The target was an NlpE N-terminal domain-containing protein from Chryseobacterium, possibly a single domain of it: MKNNFLKSASIAAKSALFAGVLLMGVTSCDRSDDTPEVNHKITYKAEVTGGTITNGKYAAFPLERKSDGTPVLSDIPAGGDKWSNEQSTSLRQGTKNPAILLVNATGANASSKLKIQIYVDGQLKSEKVATGQNLSADTQIEFVY

The starting design was a 63-residue minibinder: QDEYEILNIYIKFMQIQMKLENKQYKEAKKDLDEMIEKYPGSEALEKMKKELEYLKKKIEENQ

The site centred on target strands bearing both hydrophobic side chains (Ile100, Leu102) and polar ones (Asn55, Asn104, Asp138, Gln140), next to a loop containing Thr70 and Pro71. The binder laid its first helix across this surface. All structures and effects on binding described here came from computer prediction, not from experiment.

The first trial, F13Y, left predicted binding about the same. Neither Phe13 nor Tyr13, in the binder's first helix, held a steady contact with the target, so the added hydroxyl had no evident partner. The starting design remained the current lead.

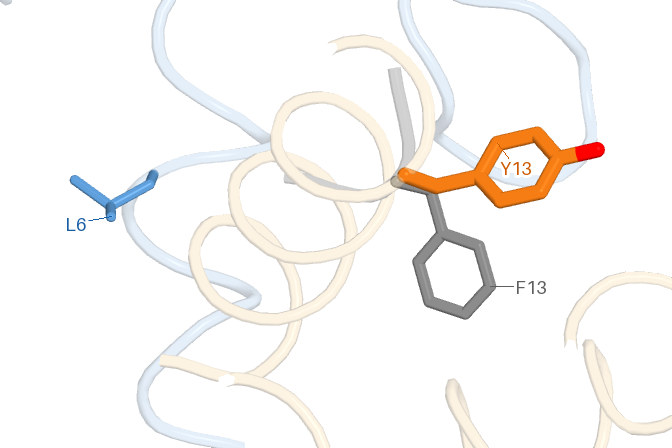
F13Y near target Leu6, with the old side chain in gray, the new one in orange and target residues in blue. Only one of the repeated predictions is pictured each time, with dashes for its possible hydrogen bonds; the text follows the consensus of the predictions, so the two can differ.

With N22D, predicted binding was weaker. Binder Asn22, at the end of the first helix, had packed against target Asn104 and hydrogen-bonded to the backbone of Leu135. In a shifted pose, Asp22 kept that packing and bonded to Thr54 and Asn104 instead. Neutral partners may have compensated poorly for taking a charge out of water.

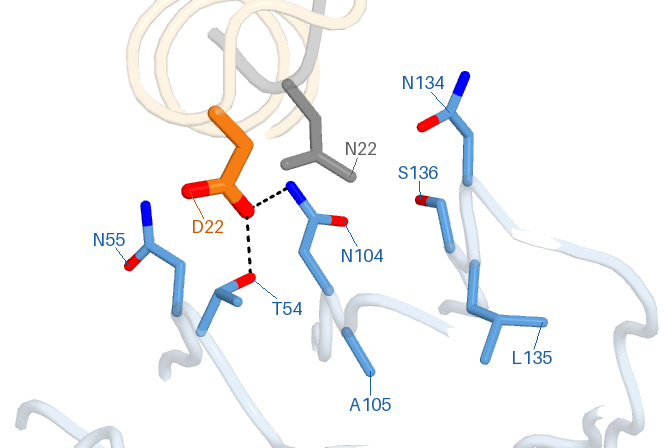
N22D with target Thr54, Asn104 and Leu135.

K19R made no real difference to predicted binding. Binder Lys19 had only grazed target Ser136 and Asp138, whereas Arg19 formed a salt bridge with Asp138 as the binder moved. Salt bridges compete with water, which may explain why this one brought no gain. Lysine stayed.

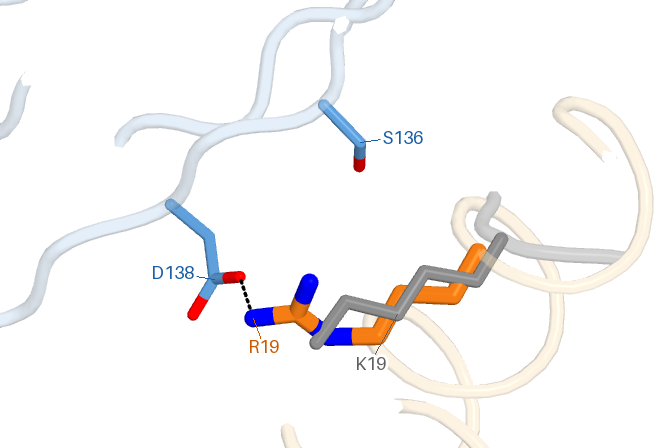
K19R beside target Ser136 and Asp138.

M18L gave a better predicted binder. In the first helix, Met18 had rested on target Asn55, Leu102, Val103 and Asn104, with a backbone hydrogen bond to Asn104. Leu18 lay against Asn55, Gly56, Lys57 and Leu102, and the backbone bond moved to Asn55. The shifted pose also brought binder Tyr4 onto target Gln140 and paired binder Lys12 with target Asp138. The branched, less flexible leucine probably seated the whole helix better. This design became the current lead.

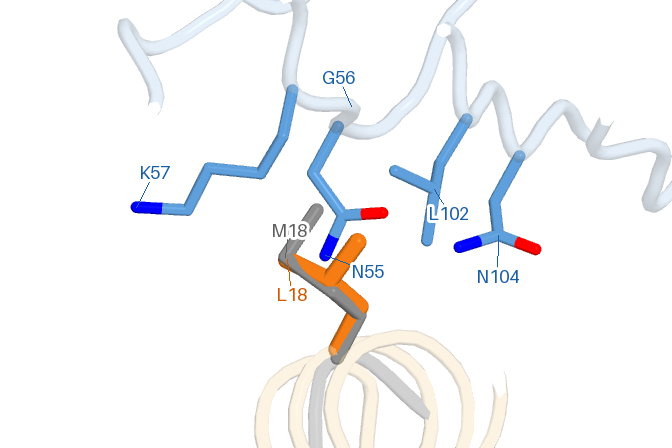
M18L with target Asn55, Gly56, Lys57, Leu102 and Asn104, the old binder overlaid on the new pose.

After M14V, predicted binding was essentially unchanged. Binder Met14 had touched target Lys57, Leu73 and Leu102, and the shorter valine kept only the leucines. With other contacts gained and lost as the pose adjusted, the effects apparently balanced, and Met14 was retained.

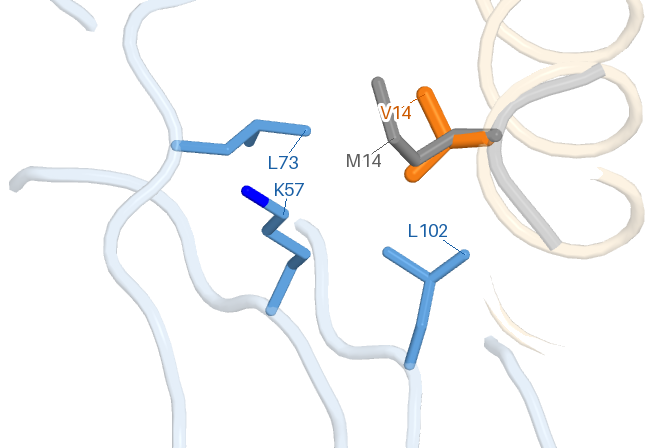
M14V with target Lys57, Leu73 and Leu102, the old binder overlaid on the new pose.

Q15L made predicted binding much weaker. Binder Gln15, midway along the first helix, had hydrogen-bonded to target Asn104, Ser136, Asp138 and the backbone of Ala137. Leucine preserved the packing on Leu102 and Asp138 but could form none of those bonds, probably leaving polar groups covered and unsatisfied. The binder also shifted, pulling its Tyr4 and Leu7 away from target Gln140.

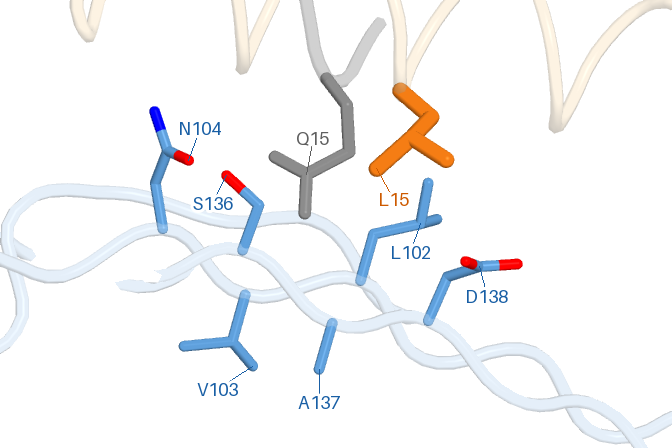
Q15L among target Leu102, Asn104, Ser136, Ala137 and Asp138.

Q15N produced a poorer predicted binder. Asparagine still bonded to target Asn104 and Ser136 and touched Leu102, but in the altered pose it lost Ala137 and Asp138. It carries the same amide as glutamine on a chain one carbon shorter, so reach seemed to matter as well as chemistry.

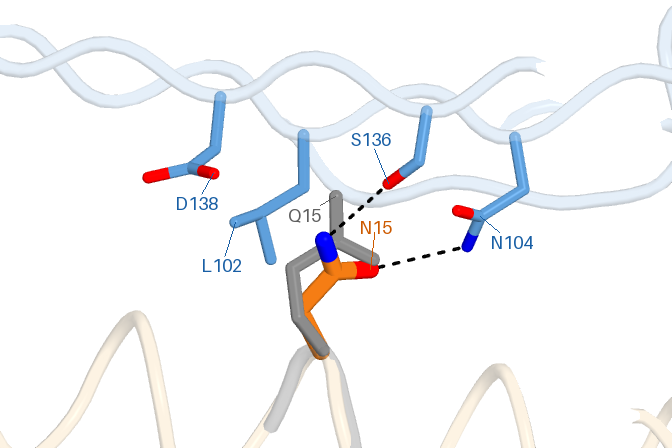
Q15N with target Leu102, Asn104, Ser136 and Asp138, the old binder overlaid on the new pose.

For M48Y, predicted binding held level. Met48, in the binder's third helix, had no steady target contact in the current lead, and tyrosine merely brushed target Thr70 after the pose moved. The ring apparently found little to rest on, and it was not kept.

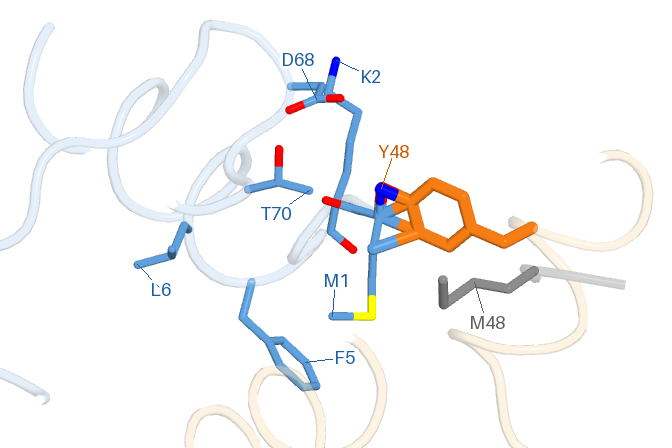
M48Y near target Phe5, Leu6, Asp68 and Thr70.

Predicted binding was stronger with N22L. In the current lead, binder Asn22 had hydrogen-bonded to target Thr54 and Asn55. Leu22 gave up those bonds and, in a shifted pose, packed against Thr54, Asn55 and Asn104. Even polar residues offer carbon surfaces, and covering these may have been worth more than hydrogen bonds that water could also supply. That reading also fitted the earlier result with aspartate. The design carrying Leu18 and Leu22 became the current lead.

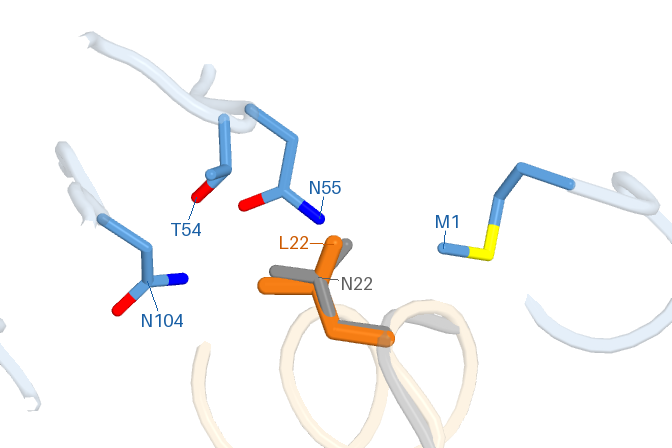
N22L with target Thr54, Asn55 and Asn104, the old binder overlaid on the new pose.

Y10F was about as good a predicted binder as the current lead. Like Tyr10, the binder's phenylalanine lay against target Thr70, Pro71 and Leu73, and it also reached Phe18. The ring seemed to do the work here without needing the hydroxyl, but tyrosine stayed.

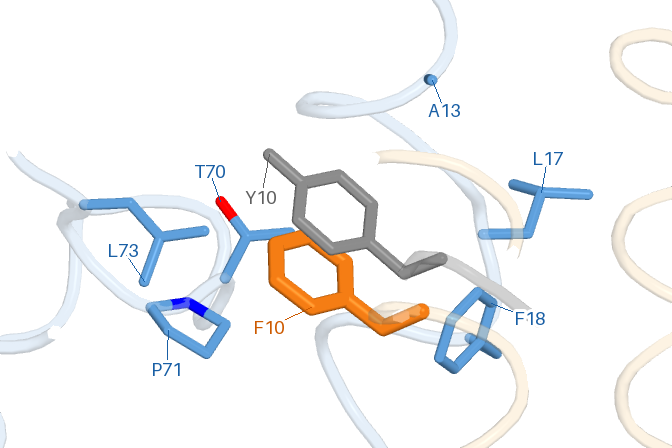
Y10F against target Phe18, Thr70, Pro71 and Leu73.

L18N yielded a far poorer predicted binder. Where binder Leu18 had packed on target Asn55, Gly56, Lys57 and Leu102, asparagine made only glancing contact with Asn55 and Asn104. The backbone hydrogen bond disappeared, and binder Tyr4 left target Gln140 as the pose moved. Since methionine and leucine had both packed here, the position appeared to need hydrophobic bulk.

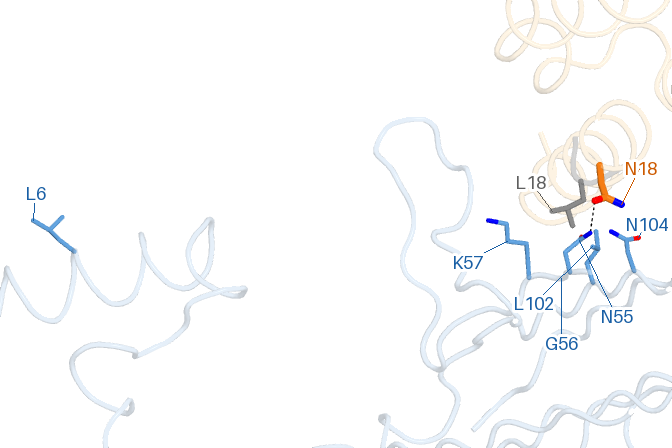
L18N with target Asn55, Gly56, Lys57, Leu102 and Asn104.

M14V, tried again on the current lead, had no appreciable effect on predicted binding. Binder Met14 now touched only target Lys57, and valine exchanged that contact for Leu73 and Leu102. Either hydrophobic side chain seemed adequate, and methionine remained.

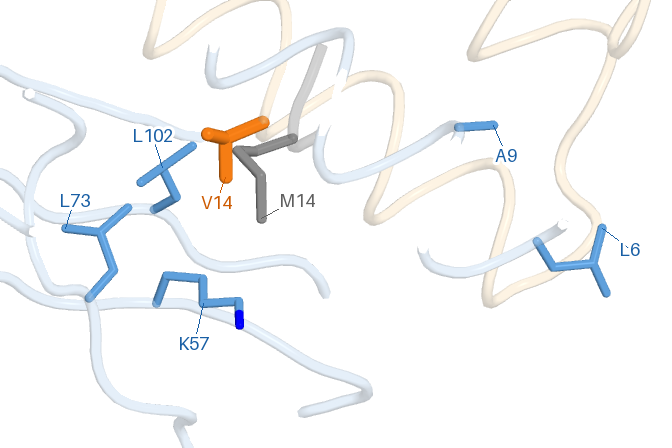
M14V beside target Lys57, Leu73 and Leu102.

With K19S, predicted binding became much weaker. Binder Lys19 had by then acquired a hydrogen bond to target Ser136, whereas the short serine scarcely reached Asn104. Hydrogen bonds from binder Gln15 to target Asp138 and from binder Tyr4 to target Gln140 were also lost. Given that arginine had been tolerated earlier, a long, positive side chain may have helped steady the polar network near Asp138.

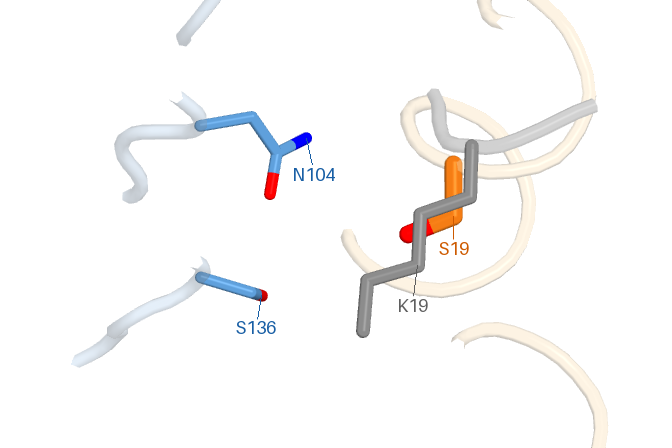
K19S near target Asn104 and Ser136.

I6F left predicted binding much as before. Ile6, early in the binder's first helix, had packed on target Leu17 and Phe18. In a shifted pose, phenylalanine lay on Gly69 and Thr70 instead, while binder Glu3 gained a salt bridge with target Arg65. One set of contacts apparently substituted for another, and Ile6 was kept.

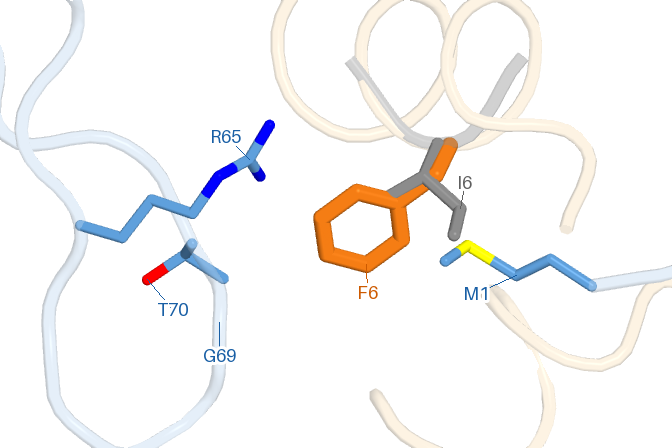
I6F with target Arg65, Gly69 and Thr70, the old binder overlaid on the new pose.

K49S gave neither a better nor a poorer predicted binder. This position in the binder's third helix had no steady target contact with either side chain. Some packing appeared elsewhere without benefit, so the current lead stood.

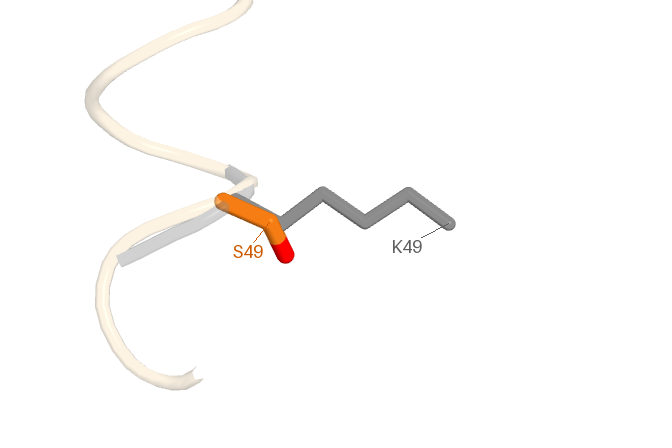
K49S, with no target residue close enough to be drawn.

Predicted binding stayed about level with Y54H. Tyr54, also in the binder's third helix, had leaned on target Phe5, and histidine lost that contact. The aromatic pairing probably contributed little, though tyrosine was retained.

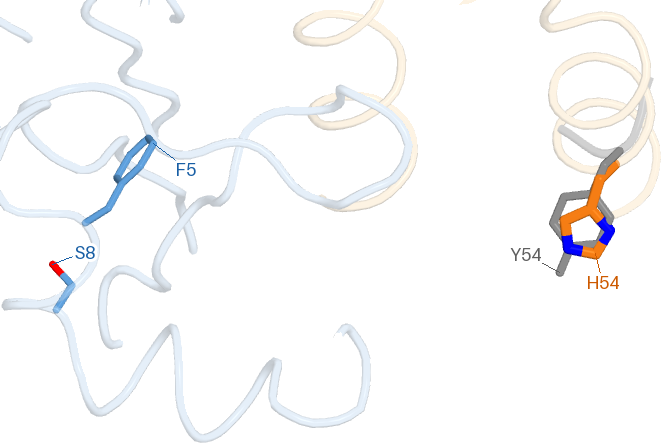
Y54H near target Phe5 and Ser8.

Q15E resulted in far weaker predicted binding. Of binder Gln15's hydrogen bonds, glutamate kept only the one to target Ser136, and it placed a negative charge close to Asp138. The pose shifted, and binder Tyr4 left target Gln140. Glutamate matches glutamine in length but lacks its hydrogen-donating amide, so lost bonds and charge repulsion were the likely causes.

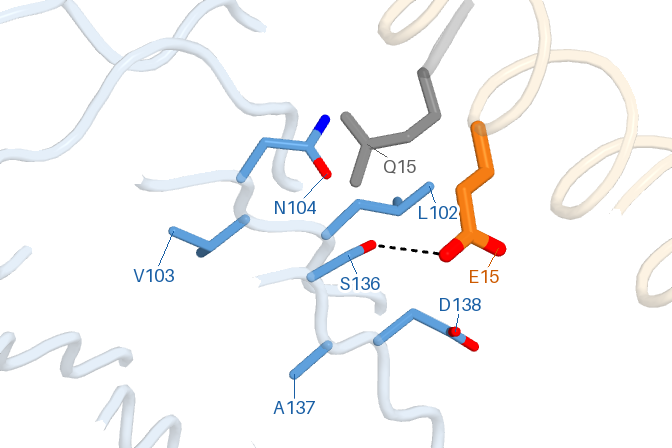
Q15E among target Leu102, Asn104, Ser136, Ala137 and Asp138.

L20I had no notable effect on predicted binding. Although it sat in the binder's first helix, neither side chain steadily touched the target, and the change was not adopted.

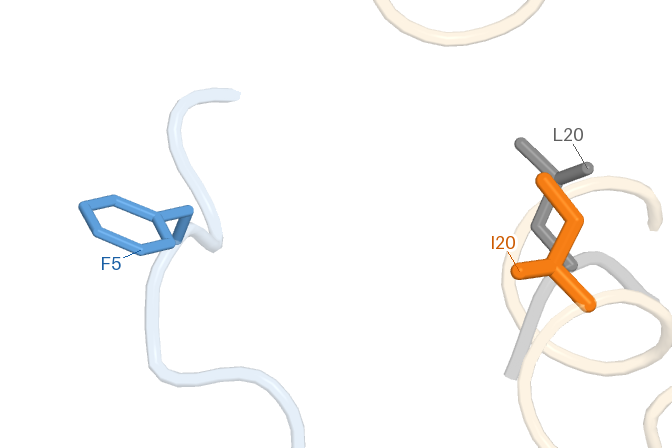
L20I near target Phe5.

The best design overall carried M18L and N22L. It was a far better predicted binder than the starting design, and its interface was modelled with confidence.

Its sequence was: QDEYEILNIYIKFMQIQLKLELKQYKEAKKDLDEMIEKYPGSEALEKMKKELEYLKKKIEENQ

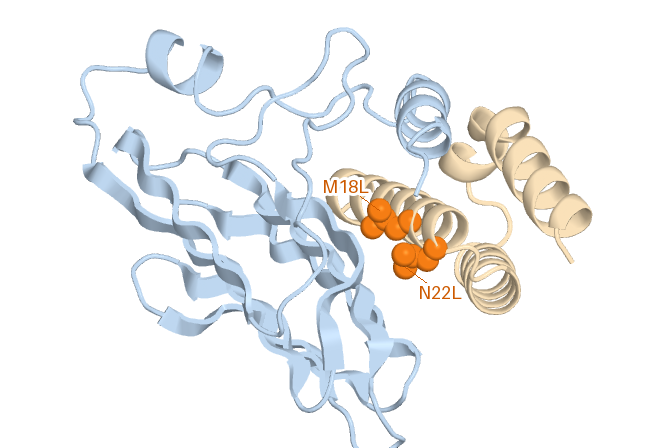
The whole final complex, with the target in pale blue, the binder in pale orange and the side chains changed by M18L and N22L as orange spheres.

The predictions favored a first helix that combined hydrophobic packing with a precise polar anchor. Leucine did best at binder position 18, against target Asn55 to Lys57 and Leu102, and at position 22, over Thr54, Asn55 and Asn104. Position 15 called for glutamine, whose neutral amide reached target Asn104, Ser136, Ala137 and Asp138, and position 19 for a long, positive side chain beside it. Binder Tyr4, Leu7, Asn8, Ile11 and Lys12 extended the interface along target Pro98, Ile100, Asp138 and Gln140, though they were never varied. Position 10 accepted either aromatic ring tried, positions 6 and 14 tolerated other hydrophobic side chains, and changes in the third helix mattered little. The predictions argued against a shorter, hydrophobic or acidic residue at 15, a small polar one at 18 or 19, and a negative charge at 22.